Q: The target is the 23S rRNA (guanosine-2'-O-)-methyltransferase RlmB: MSRRPSRSSASRAARASENRAPEDRPSGERSFEGRSSGGRSSGGRSSAAGYWMYGLHAVEAALRNAERDVHELLVTKEALSALEARQVPIRISPNVVERQRLDHLCERDAVHQGVCMRVEPLTPPYLDDVLSGREGPLLILDQVTDPRNIGAILRSAAAFGAAALVVQDRNTPQEGGALAKAASGALDVVPILREVNLSRIIAQLQNAGLWTVGLDAGGSVLNGQGFAGRRVALVLGAEGAGLRRLTRESCDEIASVYMPGDMESLNVSNAAAVALYELVRPA

The starting design is a 63-residue minibinder: NDDDYDFDDFTDPKTLLLFVFYLNRYLDERAADPGLTARQRFRLSLASDWLQEMKAFINRRFS

Structure prediction before any mutation:
């Protein structure tokens, strides 16, 4: 599966993301994990294709996403009725089961809400396609690796209209049930780009005309009105440690978020939400 | 109950109410835009559902 819509010729040089030496296999029948070009194609997979996604919002968003390859839907009568009441397109035949079947299928403490769906991970778009085809700021995570924080950041990105989330490839969890549940549908509306070298992606965004803003202590208070219509890439670091030095030095600007009261710091997911609102709020 | 969201990071009710206020205001303004694509409408409806669940969480936790 591969094809690459082209952008203007001036911007085509930004192909640093995982390649799909395209052109090579279609199709299309296998999605693979990992950052290599294709993963595996075998008749007897060592584990089931894809992963089990669970939770009503996650499953609804995946069913509404035509790009999401879905394989199997197990659902209680009650959860199916809830999906139907929300006019969710049930585009594969549901297997109506008792809750106990789902309790054994999903992760031990998973809150599945009566629905589990086996899906393929999404294929990340190329950066050029994000920049040309999606509006809104980009978010870049430096050393943010907890799937709960990443999921919460994805929810804020979806709510405030961010175009994509960029994560470092090493030590960030792959798409899977825990991340999908934490993102609660946002995985199917905000693409994740995985990058080996954050300084390189920051430079690519700068060359594409984006203004890169690192959030860290000691920066000027972020003011979304101060960017004069420029597209922003917002860079967030780990709680406590903040941005790594090379990442911080790569940004065009370092800013902080305004918080009323006397809180010493915010969780990174809360900082993301406040910063995104500041970037997109009306005057 | 079965809650889709983990709001443990919002332990300060003033901070949580601030997020709810600004998200609500943003969603109201975006819903009035006649030029929304289907994708944009869906992400706003999803965020609207999350907002309602945050409000319910606040009522259970801090009322």
């Amino acid at each position: 599966m591969s094809r690459r819509p082209s952008r203007s010729s001036a911007s085509r040089a930004a192909r640093a993301s995982e390649n799909r030496a395209p052109e090579d296999r279609p199709s299309g029948e296998r999605s693979f994990e990992g950052r290599s070009s294709g993963g595996r194609s075998s008749g007897g997979r060592s584990s089931a294709a894809g992963y089990w996604m669970y939770g009503l919002h996650a499953v609804e968003a995946a069913l509404r996403n035509a790009e999401r390859d879905v394989h199997e839907l197990l659902v209680t009568k009650e959860a199916l009725s809830a999906l139907e009441a929300r006019q969710v397109p049930i585009r594969i035949s549901p297997n109506v089961v008792e809750r106990q079947r789902l309790d054994h299928l999903c992760e031990r403490d998973a809150v599945h809400q009566g629905v589990c769906m086996r899906v393929e991970p999404l294929t990340p778009p190329y950066l050029d396609d994000v920049l040309s085809g999606r509006e809104g700021p980009l978010l870049i995570l430096d050393q943010v690796t907890d799937p709960r924080n990443i999921g919460a950041i994805l929810r804020s990105a979806a709510a405030f209209g961010a175009a994509a989330l960029v994560v470092q490839d090493r030590n960030t969890p792959q798409e899977g049930g825990a991340l999908a549940k934490a993102a609660s549908g946002a995985l199917d509306v905000v693409p994740i780009l995985r990058e080996v070298n954050l300084s390189r992606i920051i430079a690519q965004l700068q060359n594409a005309g984006l203004w890169t803003v690192g959030l860290d202590a000691g920066g000027s208070v972020l003011n979304g009105q101060g960017f004069a219509g420029r597209r922003v890439a917002l860079v967030l670091g780990a709680e406590g440690a903040g941005l790594r030095r090379l990442t911080r030095e790569s940004c065009d600007e370092i800013a902080s978020v305004y918080m009323p009261g006397d809180m010493e710091s915010l969780n990174v997911s809360n900082a993301a939400a406040v910063a995104l609102y500041e970037l997109v709020r009306p005057a | 109950n079965d809650d889709d969201y983990d709001f443990d990071d919002f332990t300060d009710p003033k901070t949580l109410l601030l997020f709810v206020f600004y998200l609500n205001r943003y969603l109201d303004e975006r819903a009035a835009d006649p030029g929304l694509t289907a994708r944009q409408r869906f992400r706003l409806s999803l965020a609207s559902d999350w907002l309602q669940e945050m409000k319910a969480f606040i009522n259970r936790r801090f009322s």

Where do they meet?

A: The binder's first helix lies against target F160, P260 and Y277, and its second runs past target H57, R155 and V189. Its N-terminal loop offers acidic side chains to target R99, R148 and K181. All structures and outcomes here are computed predictions, untested by experiment. Each mutant is built on and compared with the best design so far, the template.

Q: In the second helix, L46 rests against target H57 and G185, and E53 hydrogen-bonds to that histidine. What do L46→P and E53→D do?

A: The mutant ranks far worse and has no reliable bound structure. Proline probably disrupts the helix, and the shorter aspartate may not reach the histidine, but their effects cannot be separated.

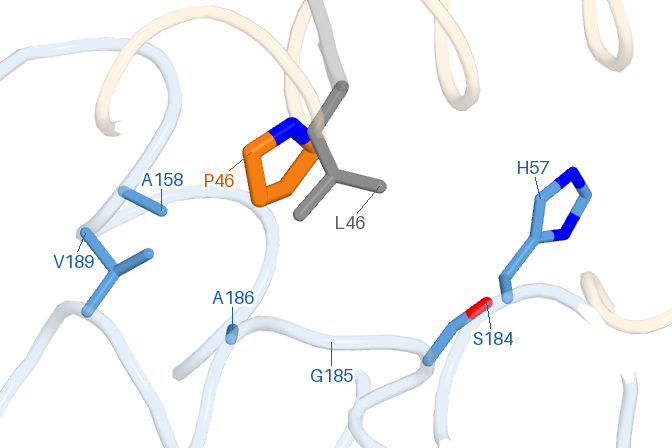
L46→P near target H57, G185 and V189, with the old side chain gray, the new one orange and target residues blue. Here and below, any dashes link polar atoms that lie close in one sampled model; some don't hold up in repeat predictions, and the text doesn't count them.

Q: On the same helix, W50 contacts target R155, A158 and A186 and hydrogen-bonds to the backbone of target S184. What about W50→Y?

A: Predicted affinity falls sharply, and the binder's placement becomes uncertain. Tyrosine probably cannot reproduce both the indole's broad surface and the position of its NH donor.

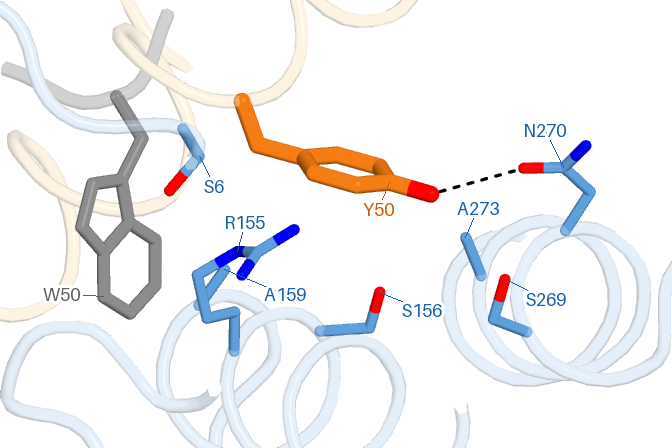
W50→Y with target R155, S156, A159 and N270.

Q: Binder D49 touches target H57 and forms a salt bridge with target R86, close to the target's acidic E60. Suppose D49→Q accompanies L46→T, at the leucine over target G185?

A: That is a large predicted loss, with no dependable new contacts. Threonine suits helices less than leucine, and glutamine gives up the salt bridge. Either could contribute.

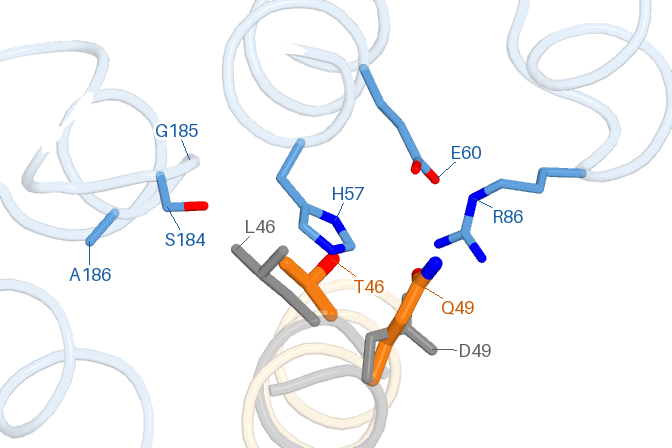
D49→Q and L46→T overlaid on the template's pose, near target H57, E60, R86 and G185.

Q: Loop residue D9 hydrogen-bonds to target N267, S269 and N270, while F19 in the first helix only grazes target N270. How do D9→E and F19→A fare?

A: They are predicted to diminish binding greatly, leaving no clear docking. The longer acid may misalign its hydrogen bonds, or losing the phenyl ring may loosen the binder's own core.

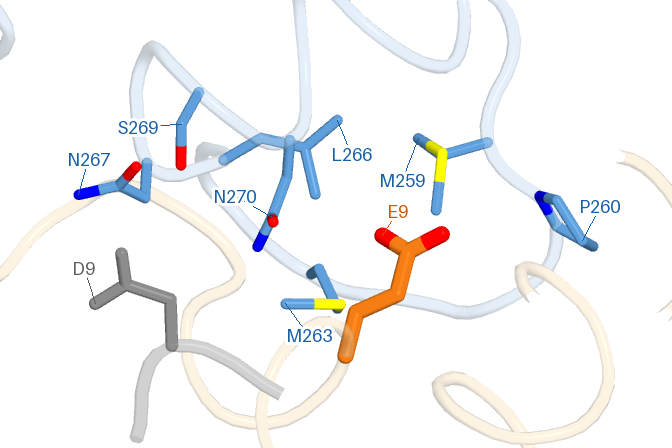
D9→E overlaid on the template's pose, beside target N267, S269 and N270.

Q: What about W50→E with E53→K, replacing the ring against target R155 and the hydrogen-bond partner of target H57?

A: The mutant ranks far worse, and its bound position is unresolved. Glutamate might seem a match for arginine, but charge probably cannot replace the ring's packing. The charge reversal at binder position 53 may also cost something.

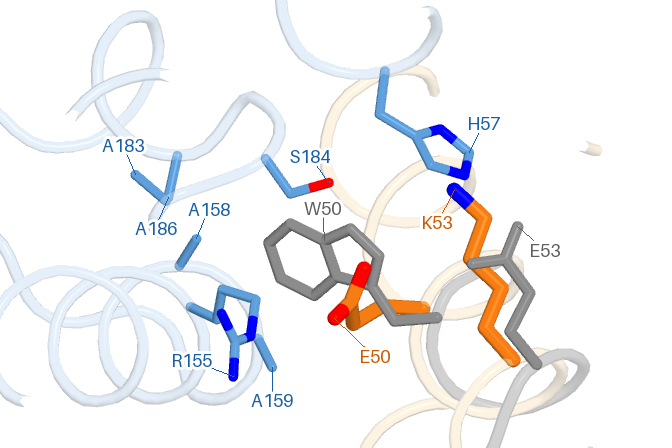
W50→E and E53→K overlaid on the template's pose, with target H57, R155 and S184.

Q: F42, in the second helix, sits against target A61, R64 and V189. What does F42→K do?

A: The modelled interaction gets much weaker, with no trustworthy arrangement. Lysine likely covers this nonpolar patch poorly and brings positive charge close to the arginine.

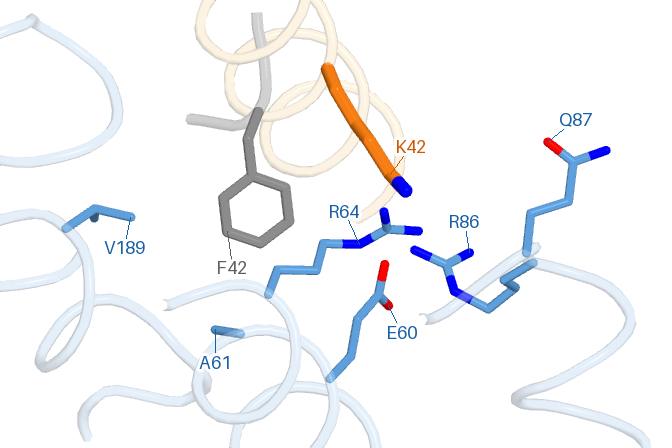
F42→K overlaid on the template's pose, near target A61, R64 and V189.

Q: Y22, in the first helix, leans on target Y277. And Y22→W?

A: Predicted affinity falls steeply, and the binder cannot be placed with confidence. The larger ring may not fit, though no contacts confirm this.

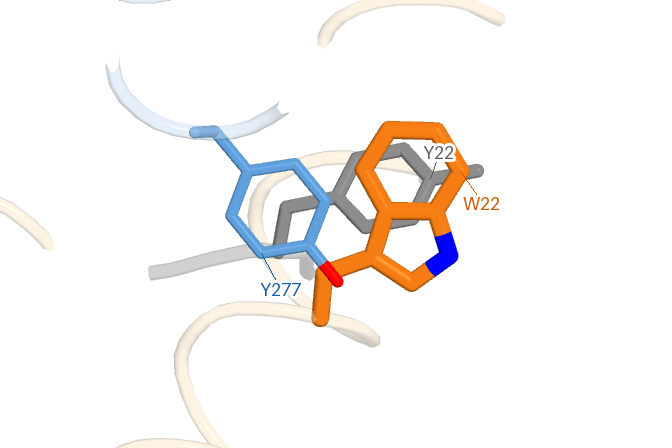
Y22→W beside target Y277.

Q: Loop residue D6 forms a salt bridge with target R148, as binder D49 does with target R86. What happens with D6→A and D49→S?

A: They are predicted to boost binding, and this mutant becomes the template. Binder S49 hydrogen-bonds to target R86, and the backbone of A6 to target K181. Binder W50 gains contact with target H57, while binder Y5 loses its packing. Serine plausibly keeps the arginine as a partner without repelling target E60, but neither change is isolated.

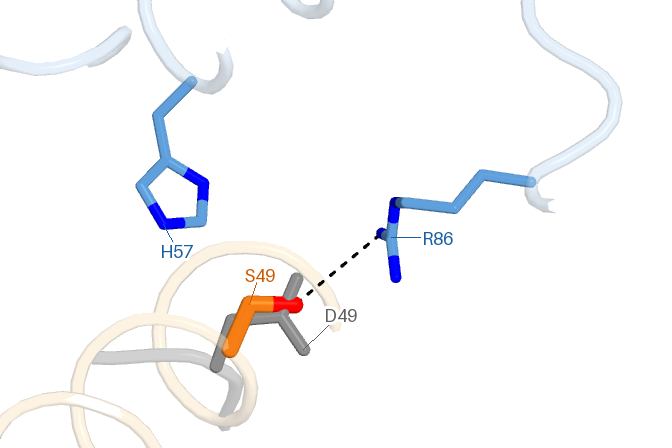
D49→S with target H57 and R86.

Q: Loop residue D3 brushes target V111 and Q113, and R25 in the first helix brushes target Y277. What about D3→S and R25→N?

A: The mutant ranks worse. S3 has no persistent partner, and N25 still only skims the tyrosine. The cost may be indirect: binder D9 loses a salt bridge to target R155, and W50 loses contact with target H57.

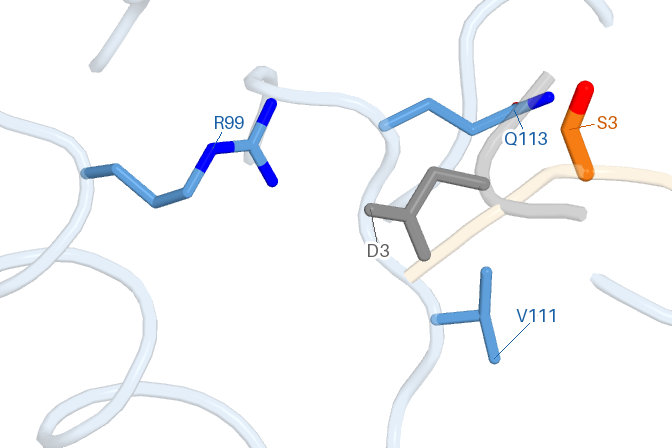
D3→S near target R99, V111 and Q113.

Q: So in this template, D9 pairs with target R155, and it also lies against target R148. What does D9→I do?

A: It brings a large predicted loss and no well-defined complex. A nonpolar side chain probably suits these arginines poorly. Glutamate also fared badly, so length may matter too, although that mutant carried another change.

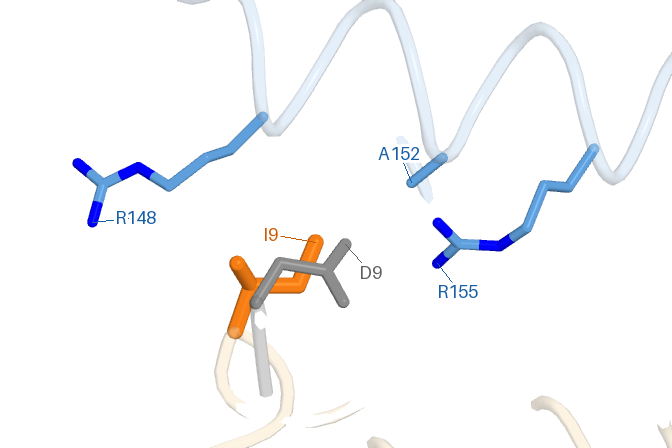
D9→I overlaid on the template's pose, with target R148, A152 and R155.

Q: In the second helix, R39 hydrogen-bonds to the backbone of target G133 and lies against the target's like-charged R134. Its neighbour Q40 just reaches target E135. How do R39→I and Q40→A fare?

A: The modelled interaction gets weaker. Neither new residue holds a contact, the binder shifts, and W50 parts from target H57. The arginine's hydrogen bond and packing may outweigh its repulsion.

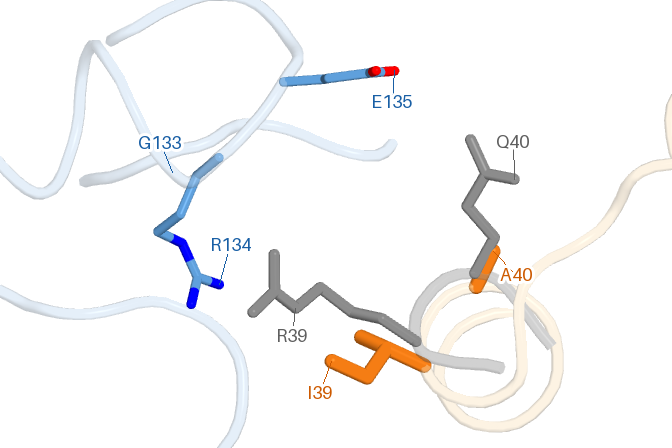
R39→I and Q40→A near target G133, R134 and E135.

Q: Y26, in the first helix, touches target F160, Y277 and V280, and A6 has its backbone bond to target K181. What about Y26→F with A6→D?

A: Predicted affinity falls. F26 keeps the same partners, while the restored D6 makes no lasting contact. The lost backbone bond may explain this, but the missing hydroxyl could matter too.

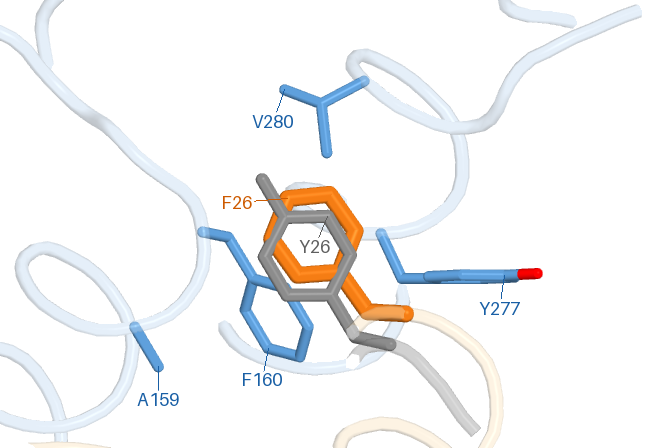
Y26→F with target F160, Y277 and V280.

Q: Suppose that same tyrosine changes as Y26→H, together with D2→Y at a loop residue that now only grazes target V111?

A: This is a predicted gain, and both changes enter the template. H26 stays against target F160 and Y277 and adds a hydrogen bond to the backbone of target A159. Y2 finds no stable partner, and binder R43 loses contact with target G161. The new bond is a plausible reason, though the changes are only seen together.

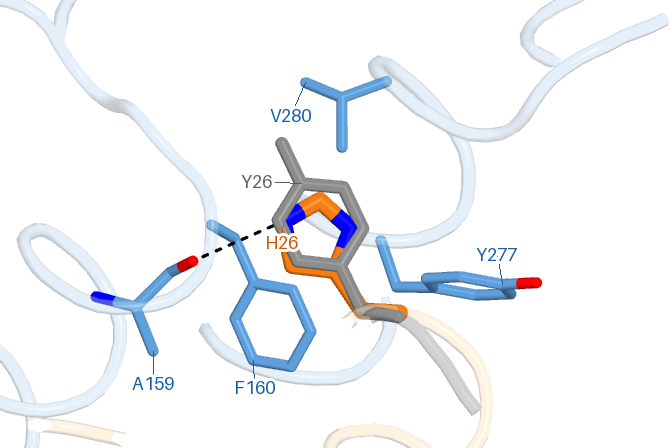
Y26→H with target A159, F160 and Y277.

Q: W50 now nestles among target H57, R155, S184 and A186, hydrogen-bonding to both backbone and side chain of that serine. What does W50→F do?

A: The mutant ranks far worse, with no convincing placement. Phenylalanine is smaller and has no side-chain donor. Together with the tyrosine result, this suggests that an aromatic ring alone is insufficient.

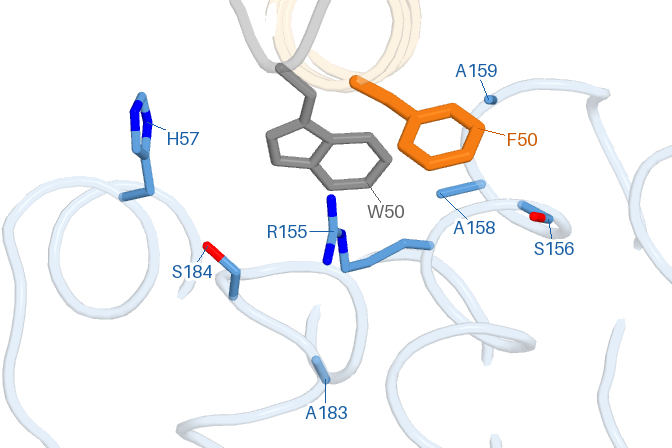
W50→F among target H57, R155 and S184.

Q: In the first helix, T15 touches target N270, and H26 meets target A159, F160 and Y277. What about T15→L and H26→K?

A: They are predicted to diminish binding severely, and the new contacts are uncertain. Lysine lacks a flat ring for the aromatic patch, and leucine may suit the asparagine poorly. Either might be responsible.

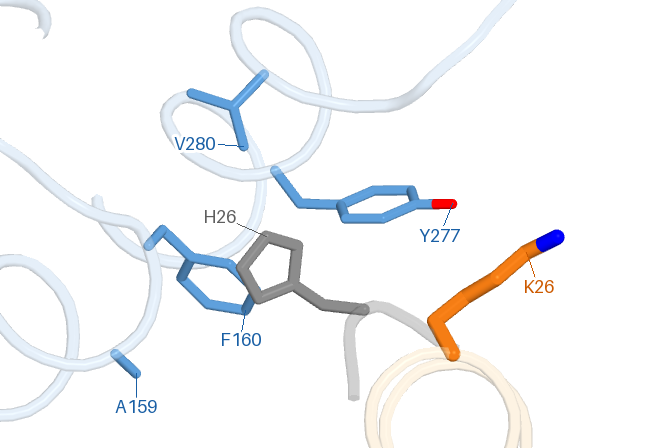
H26→K near target A159, F160 and Y277.

Q: And T15→Q alone, at that threonine beside target N270?

A: Predicted affinity rises, making this the template. Q15 hydrogen-bonds to target N270 and the backbones of target S265 and N267, and lies along target L266 and N267. Its longer reach and amide group probably suit this polar stretch. Binder K14 and L18 gain contacts with target M263 and P260, respectively, and the backbone of binder D4 bonds to target Q113. W50 loses its bond to the side chain of target S184 but keeps the backbone one.

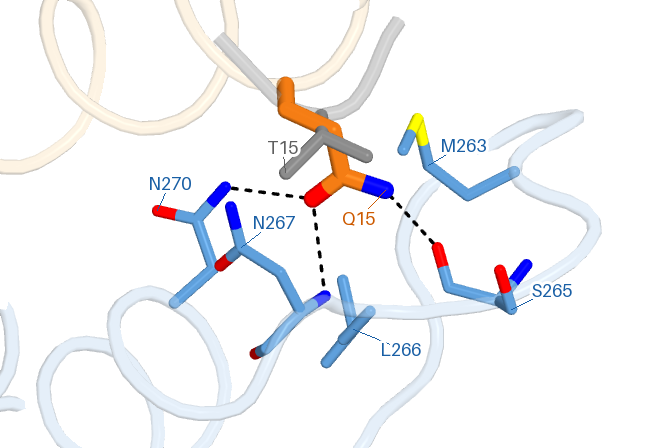
T15→Q with target S265, L266, N267 and N270.

Q: With K14 on target M263 and W50 still beside target R155 and S184, what do K14→R and W50→F do?

A: The modelled interaction gets much weaker. R14 forms a salt bridge with target D262, but F50 retains only target R155. Despite some new packing elsewhere, binder D4, F7 and D9 lose contacts. W50→F is the likely cause, since it gives a large predicted loss alone.

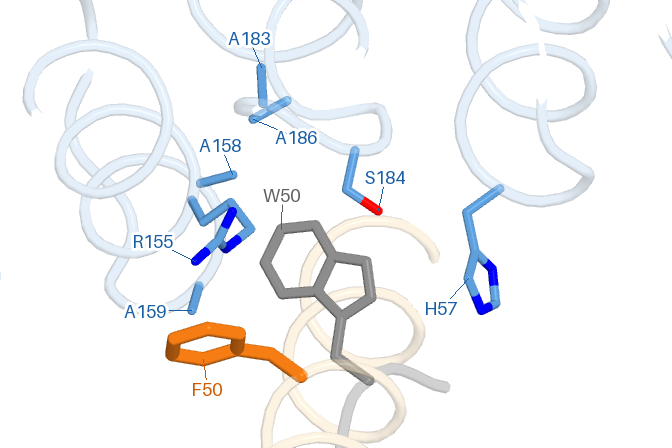
W50→F with target H57, R155, S184 and A186.

Q: Which design ranks best overall?

A: The one carrying D2→Y, D6→A, T15→Q, Y26→H and D49→S. It ranks far better than the start, and its interface is confidently predicted. Its sequence is: NYDDYAFDDFTDPKQLLLFVFYLNRHLDERAADPGLTARQRFRLSLASSWLQEMKAFINRRFS

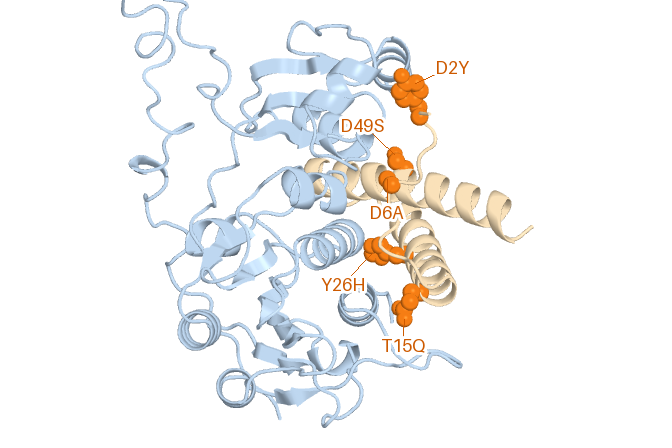
The final complex, with the target pale blue, the binder pale orange and side chains that differ from the start as orange spheres.

Q: What does this target want from a binder?

A: The predictions favor tryptophan at binder position 50, against target R155 and bonded to the backbone of target S184. Single changes also support phenylalanine at 42 against target R64 and V189, tyrosine at 22 against target Y277, aspartate at 9 beside target R155, and glutamine at 15 for the target's backbone at S265 and N267.

Paired changes suggest, less firmly, histidine at binder position 26, serine at 49, alanine at 6, arginine at 39, leucine at 46 and glutamate at 53. The predictions argue against smaller rings at 50, a bulkier ring at 22, lysine at 42, a nonpolar residue at 9 and, probably, proline within the second helix.